Engineer: A lysine on one of the target's helices sits among several of the nanobody's polar side chains. The target is a Mycobacterium serine/threonine protein kinase, or possibly one domain of it.

The target sequence is: MVDCDQNTNQGGPSRAVYGLFANADLLKKAFDDDVAAVQLLNCPGAGPSPDGWHHDSTPTVTAGSIACGTYKNHPNVIWTNDAKLLLCDAYGDPPALEDLHTWWTNYGG

The starting nanobody, numbered sequentially rather than by an antibody scheme, is: QVQLQESGGGLVQPGGSLRLSCAASGSLSSLFAVGWYRQPPGKQREWVATITIYGRESYADSVKGRFAISRDNAKNTVYLQMNDLKPEDTAVYYCNAYSGRSESWGQGTQVTVSS

Backbone model:
């Protein structure tokens, strides 16, 4: 697991970590376990989370899962990249959830 | 591959407390998460609580406010403090741990809550 504090200078999260998993079952378990502590909210401009996300170039192919909400009153965005078997967990303190999600659309997703 | 050993189960009256321990053969810092699951008599195994490497704690609705999960990295041990125990908490309790590479289960410890 790696702490990704360097993202704070681009309007990004105060802290971000990521993990690589050997297979989809472990990735899903890790996503579900990480999300289980989150007070879930809709992702900005979207319906309830968790939900699937996709790349603009392949809108019919689910690229991973995303969840938005708060953890201990900090905005939190958690997502997977299923092709890379990657779990990412970013949270703000700042930024607010809307800005954190905007960062995700530009740099995460 | 980490090995897990549960302990601390037993017989307790309703309203009582028990603390379960899950001792790991390797460093907890190499694991993404450690969790407790339970299998009540005649039922499927169900999730109880999880603690992640970042210290995030989560709980099934049925145990929130009564159970607390914690870890001691120096002892490579995760604990489940169970308070205000009820007959429906009777089950074999299993420890589960996983990393990015593998998942392990303990052998289980019996908890019986009986008046």
């Amino acid at each position: 697991m790696v702490d990704c504090d360097q993202n704070t200078n681009q309007g990004g999260p105060s802290r971000a970590v990521y993990g690589l998993f050997a297979n989809a079952d472990l990735l899903k378990k890790a996503f579900d376990d990480d999300v289980a502590a989150v007070q879930l909210l809709n992702c900005p401009g979207a319906g309830p989370s968790p939900d699937g996300w996709h790349h603009d170039s392949t809108p019919t192919v689910t690229a991973g899962s995303i969840a938005c909400g708060t953890y201990k009153n900090h905005p939190n965005v958690i997502w997977t990249n299923d092709a890379k078997l990657l779990l990412c967990d970013a949270y703000g303190d700042p930024p607010a959830l809307e800005d954190l999600h905007t960062w995700w659309t530009n740099y995460g997703g | 591959q980490v090995q897990l050993q549960e302990s601390g189960g037993g017989l307790v009256q309703p309203g009582g407390s028990l603390r379960l321990s899950c001792a790991a053969s390797g460093s907890l810092s190499s694991l993404f998460a450690v969790g407790w699951y339970r299998q009540p008599p005649g039922k499927q195994r169900e999730w109880v609580a999880t603690i992640t490497i970042y210290g995030r704690e989560s709980y099934a609705d049925s145990v929130k406010g009564r159970f607390a999960i914690s870890r001691d990295n120096a002892k490579n041990t995760v604990y489940l403090q169970m308070n205000d125990l009820k007959p429906e908490d009777t089950a074999v309790y299993y420890c589960n741990a996983y990393s990015g590479r593998s998942e392990s289960w303990g052998q289980g410890t019996q908890v019986t809550v009986s008046s």

What surrounds that lysine?

Analyst: It is target Lys29, met by binder Tyr37, Asn96, Tyr98 and Glu103. Nearby, binder Arg56 reaches the target's acidic Asp34 and Asp89. Every structure and outcome here comes from a model's prediction, with no assay behind it.

Engineer: What does mutating binder Ser58 to Pro do?

Analyst: The variant is more likely to bind, by the model, and becomes the parent, the best design so far. Like the serine, this CDR2 proline rests against target Ala36 and Ala37, so the contacts alone don't explain the gain. A rigid, nonpolar ring may suit those small methyl groups.

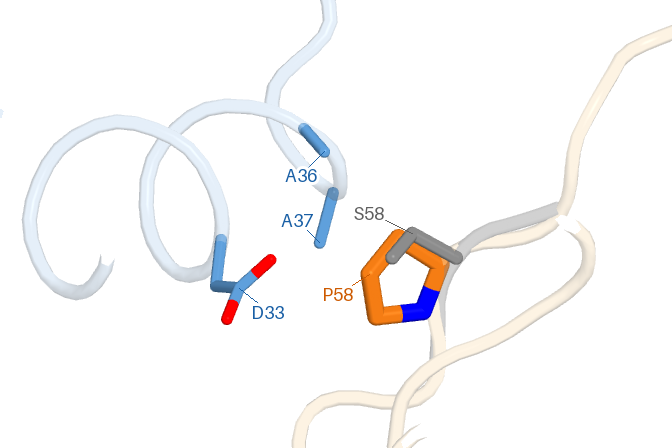
Ser58 to Pro beside target Asp33, Ala36 and Ala37, with the old side chain gray, the new one orange and target residues blue. In every panel, a dashed line is a polar contact in that particular model; a bond that most other predictions lack is treated as absent in the text.

Engineer: And binder Tyr98 to Leu, in CDR3?

Analyst: The predicted effect is strongly negative. The tyrosine lies along target Leu26, Lys29, Ala30 and Asp33, hydrogen bonding to the Asp33 side chain and the backbone of Lys29 and Ala30. With leucine, the model cannot place the nanobody reliably, perhaps because leucine is shorter and cannot make those bonds.

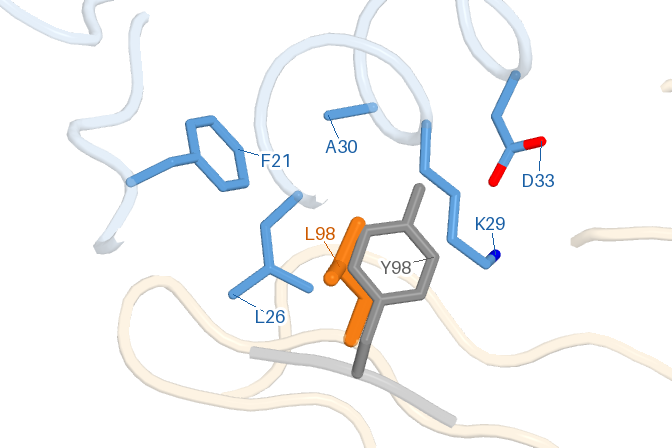
Tyr98 to Leu near target Phe21, Leu26, Lys29, Ala30 and Asp33.

Engineer: What about binder Phe32 to His together with Tyr98 to Gln?

Analyst: That pair is expected to hurt badly. In the parent, Phe32 of CDR1 covers a nonpolar patch of target Phe21, Ala30 and Leu87, while Tyr98 holds the helix. Both replacements are more polar, and no dependable complex emerges. This variant alone cannot divide the blame.

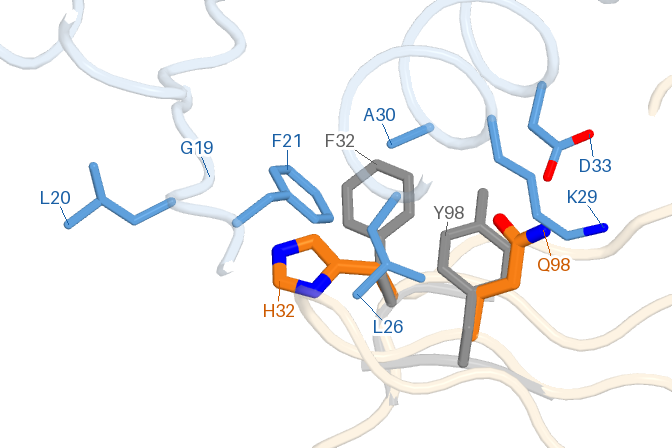
Phe32 to His and Tyr98 to Gln, laid onto the parent's pose near target Phe21, Lys29, Ala30 and Asp33.

Engineer: How does binder Glu103 to Lys fare?

Analyst: It is far less likely to bind, by the model. The CDR3 glutamate forms a salt bridge with target Lys29. Reversing its charge probably turns attraction into repulsion, and the binding mode becomes uncertain.

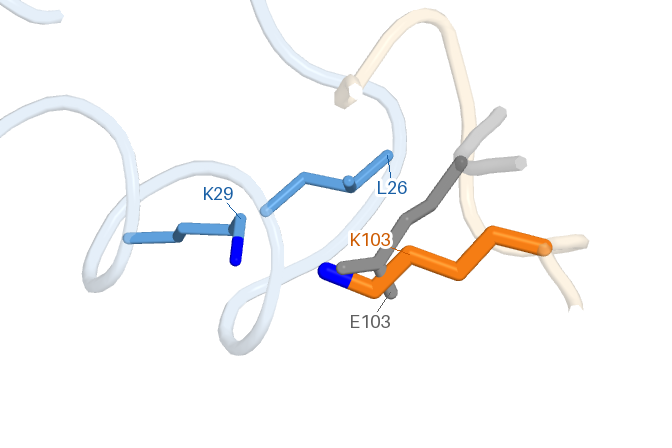
Glu103 to Lys, laid onto the parent's pose near target Leu26 and Lys29.

Engineer: What happens with binder Gly100 to Ala?

Analyst: The predicted effect is neutral, so the parent stays. This CDR3 glycine makes a backbone-to-backbone hydrogen bond with target Ala22. Alanine keeps it and adds contact with target Phe21, apparently too little to matter.

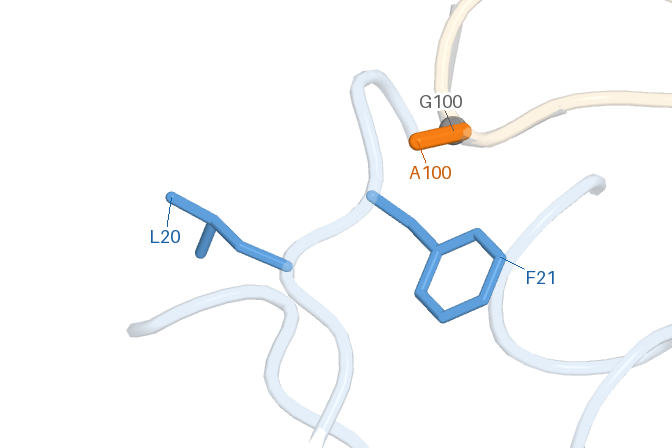
Gly100 to Ala beside target Leu20 and Phe21.

Engineer: And Gly100 to Ser?

Analyst: It is expected neither to help nor to hurt, and is not kept. Serine likewise preserves the bond to target Ala22 and touches Phe21. Its hydroxyl finds no hydrogen-bond partner on the target.

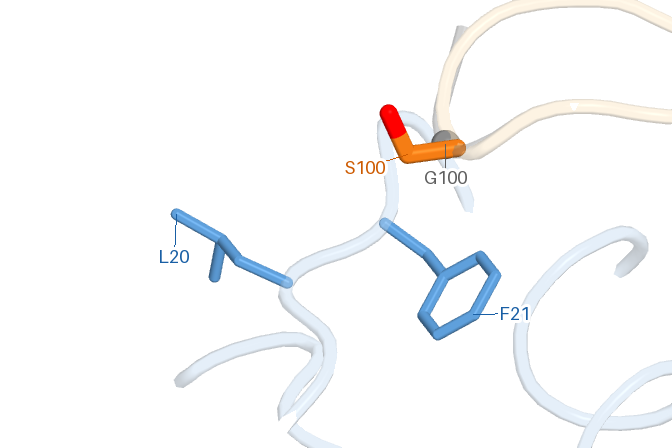
Gly100 to Ser beside target Leu20 and Phe21.

Engineer: What comes of binder Ala33 to Tyr, in CDR1?

Analyst: By the model, it is about as likely to bind as the parent, which stays. The alanine only grazes target Asp33, whereas tyrosine meets Ala30, Asp33 and Asp34 and hydrogen bonds to Asp34. Binder Ile53 also gains target Met1, and binder Tyr54 gains target Asp89. However, binder Phe32 loses its hold on target Phe21, Ala30 and Leu87, so the gains and losses may cancel.

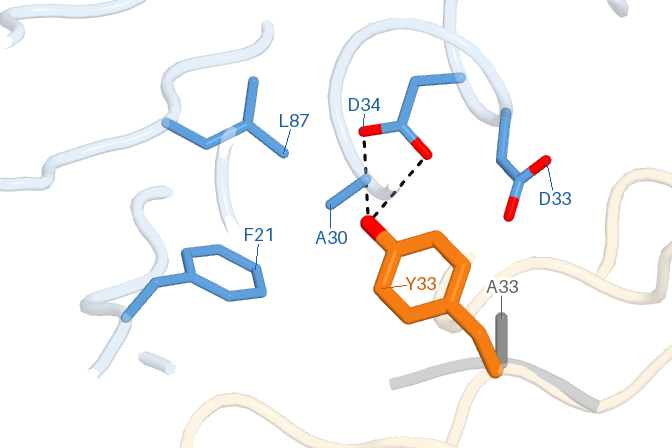
Ala33 to Tyr among target Phe21, Ala30, Asp33, Asp34 and Leu87.

Engineer: Suppose binder Arg56 goes to Tyr and Tyr98 to Phe.

Analyst: Together they have a large negative predicted effect. Arg56, in CDR2, forms salt bridges with target Asp34 and Asp89, hydrogen bonds to Asn76 and the Asp34 backbone, and leans on Ala37 and Tyr71. The variant gives up that charge along with the hydroxyl of binder Tyr98, and the model finds no convincing arrangement. Either loss could be responsible.

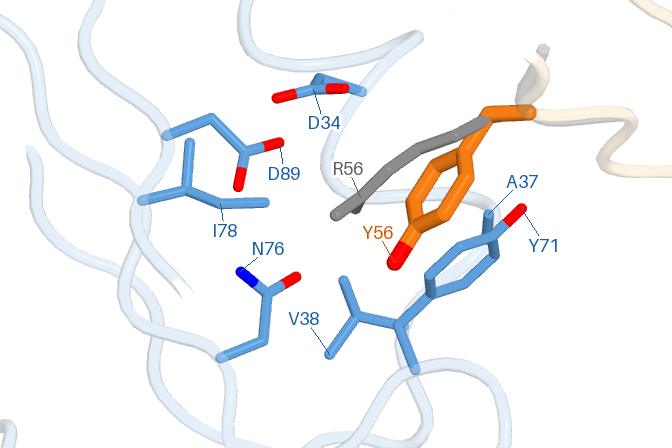
Arg56 to Tyr, laid onto the parent's pose near target Asp34, Ala37, Tyr71, Asn76 and Asp89.

Engineer: What does Tyr98 to Phe do alone?

Analyst: It is expected to hurt a great deal. The ring still lies against target Leu26, Lys29 and Ala30, but the contact with Asp33 and the hydrogen bonds are gone. Since only the hydroxyl is removed, ring packing appears insufficient without that polar anchor.

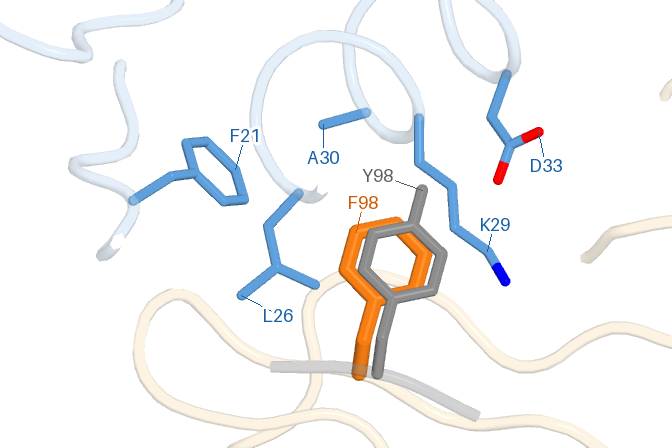
Tyr98 to Phe near target Phe21, Leu26, Lys29, Ala30 and Asp33.

Engineer: And binder Arg56 to Asn?

Analyst: The model makes this variant much less likely to bind. Arginine spans target Asp34 and Asp89 with a long, positively charged side chain. Asparagine is short and neutral, so it probably cannot serve that acidic patch, and the nanobody's placement is no longer trustworthy.

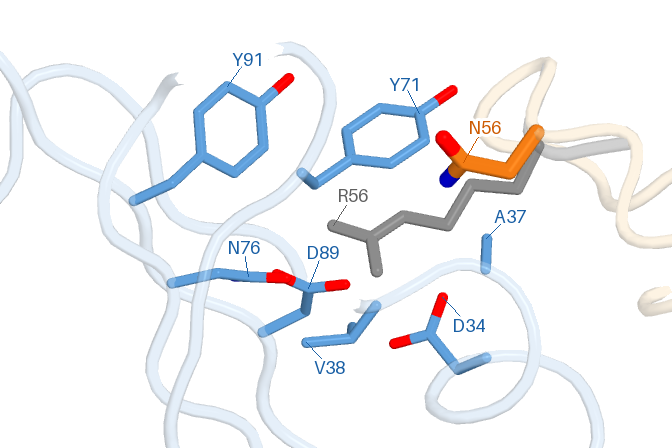
Arg56 to Asn, laid onto the parent's pose near target Asp34, Tyr71, Asn76 and Asp89.

Engineer: How about binder Tyr98 to Gln by itself?

Analyst: The predicted effect is sharply negative. Glutamine can hydrogen bond, but it lacks the ring that lies along target Leu26, Lys29 and Ala30 and aims the hydroxyl at Asp33. No reliable complex results, which suggests polarity alone is insufficient too. This mutation could account for the earlier result with Phe32 to His, leaving that histidine's effect unknown.

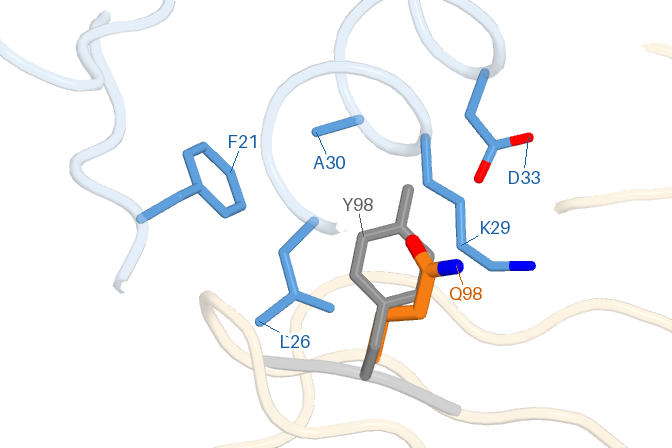
Tyr98 to Gln, laid onto the parent's pose near target Leu26, Lys29, Ala30 and Asp33.

Engineer: What if binder Tyr54 goes to Glu, with Tyr98 to Leu?

Analyst: The combination is expected to hurt severely. In the parent, Tyr54 of CDR2 touches target Val17 and hydrogen bonds to the backbone of Tyr18. The variant has no well-defined position on the target, but Tyr98 to Leu does that alone, so we learn little about the glutamate.

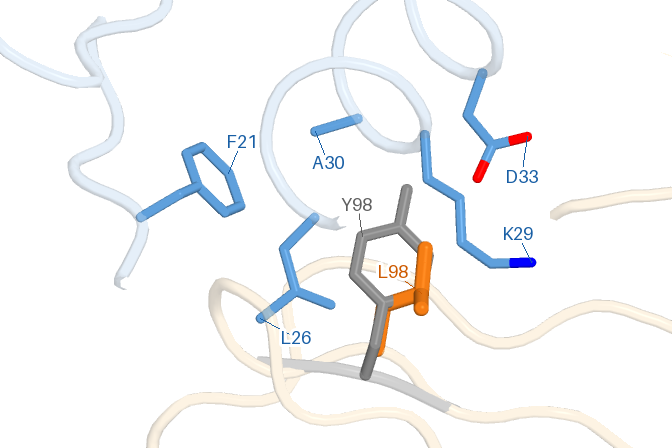
Tyr98 to Leu, laid onto the parent's pose near target Phe21, Leu26, Lys29, Ala30 and Asp33.

Engineer: What is the effect of binder Asn96 to Asp?

Analyst: Binding becomes far less likely, by the model. This CDR3 asparagine hydrogen bonds to target Lys29, and with aspartate the model cannot settle on a complex. An acid might seem a good partner for lysine, and the contacts don't explain the result. Possibly a second negative charge near binder Glu103 is costly, or the amide's ability to donate hydrogen bonds matters.

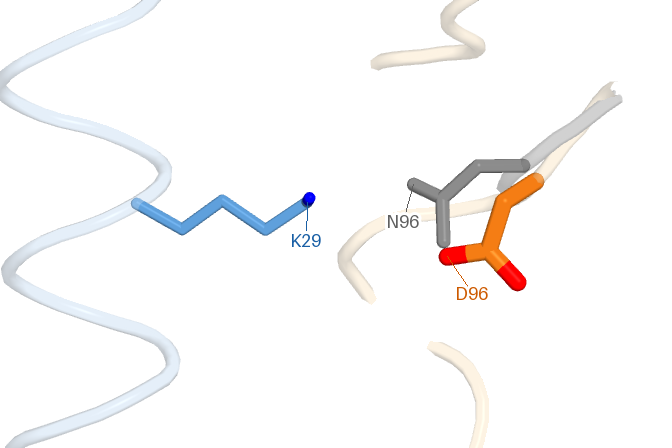
Asn96 to Asp, laid onto the parent's pose near target Lys29.

Engineer: And binder Tyr98 to Leu with Ser102 to Ala?

Analyst: Their predicted effect is heavily negative. Ser102, in CDR3, only brushes target Leu26, while Tyr98 makes extensive contact with the helix. The docking is uncertain, as with leucine alone, so the alanine offers no evident rescue.

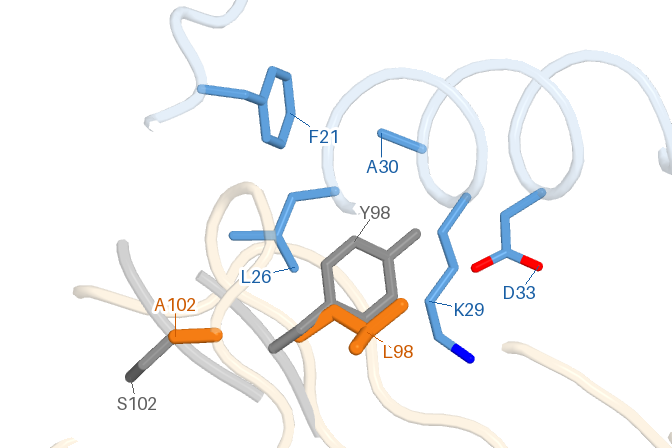
Tyr98 to Leu and Ser102 to Ala, laid onto the parent's pose near target Leu26, Lys29, Ala30 and Asp33.

Engineer: What about binder Gly100 to His with Arg101 to Ser?

Analyst: This pair is expected to help, and both mutations enter the parent. Histidine keeps the backbone bond to target Ala22 and reaches Met1, Gly19, Leu20 and Phe21, more surface than alanine or serine covers. Position 101 just skims target Ala22 and Leu26, before and after. The histidine's wider reach is a plausible cause, but neither mutation is tested alone.

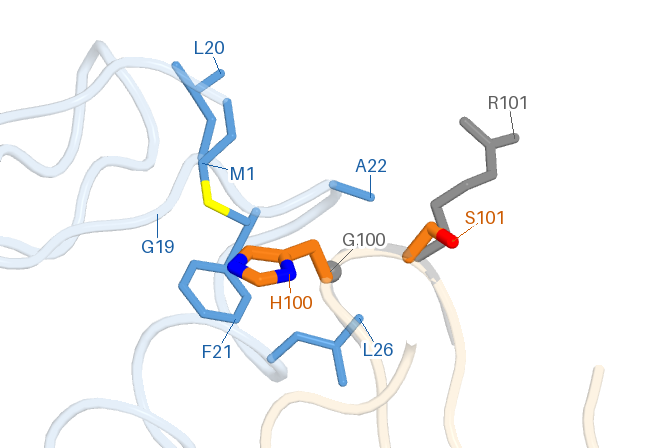
Gly100 to His and Arg101 to Ser near target Met1, Gly19, Leu20, Phe21, Ala22 and Leu26.

Engineer: How does binder Tyr54 to Trp turn out?

Analyst: The predicted effect is positive, and the variant becomes the parent. By now the tyrosine touches only target Val17. Tryptophan keeps that contact and extends to Tyr18, Asp34, Leu87 and Asp89. Binder Arg56 loses its packing and backbone hydrogen bond with Asp34 but retains its salt bridges. The larger ring's coverage seems to outweigh that cost.

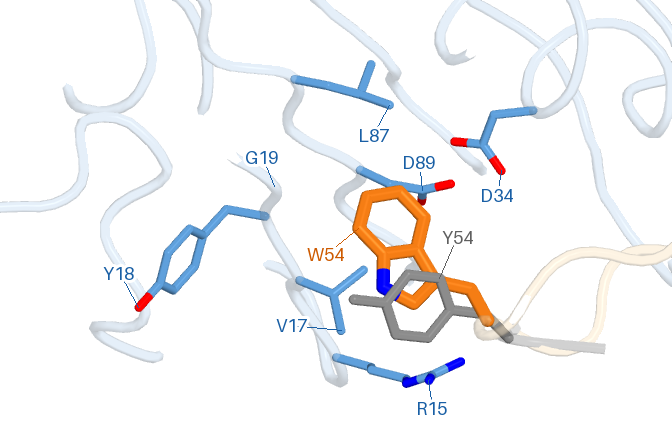
Tyr54 to Trp among target Val17, Tyr18, Asp34, Leu87 and Asp89.

Engineer: Which design is best overall?

Analyst: The one carrying Tyr54 to Trp, Ser58 to Pro, Gly100 to His and Arg101 to Ser. By the model, it is far more likely to bind than the start, and its interface is confidently predicted.

Its sequence is: QVQLQESGGGLVQPGGSLRLSCAASGSLSSLFAVGWYRQPPGKQREWVATITIWGREPYADSVKGRFAISRDNAKNTVYLQMNDLKPEDTAVYYCNAYSHSSESWGQGTQVTVSS

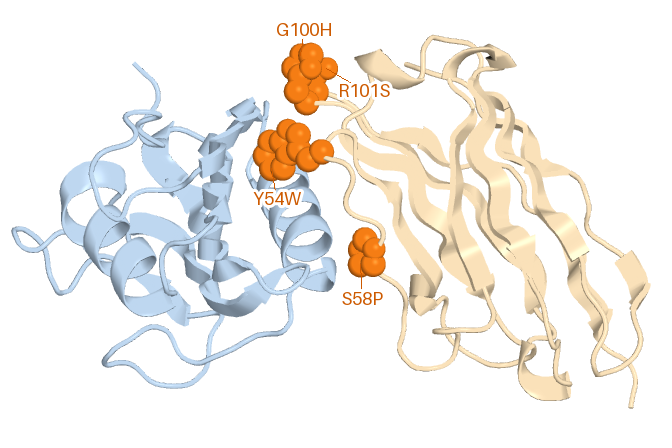
The final complex, with the target pale blue, the binder pale orange and side chains that differ from the start as orange spheres.

Engineer: So what does this target want from a binder?

Analyst: The predictions favor tyrosine at binder position 98, with its ring along the target helix and its hydroxyl at Asp33. They favor Glu103 and a neutral Asn96 around target Lys29, and a long, positive Arg56 between target Asp34 and Asp89. Binder Tyr37, Trp47, Thr50 and Phe32 also contact the target, though none is tested alone.

Around that core, they favor tryptophan at 54 to cover the target's strands and proline at 58 against its Ala36 and Ala37. Position 100 tolerates several side chains, all keeping the backbone bond to target Ala22, and does best as histidine paired with Ser101, although in the final complex that histidine packs only against target Phe21.

The predictions argue against removing the ring or hydroxyl of binder Tyr98, swapping Arg56 for a short neutral residue, putting a positive charge at 103 or making 96 acidic. Bulk at binder position 33 brings no predicted gain, perhaps because it costs Phe32 its contacts.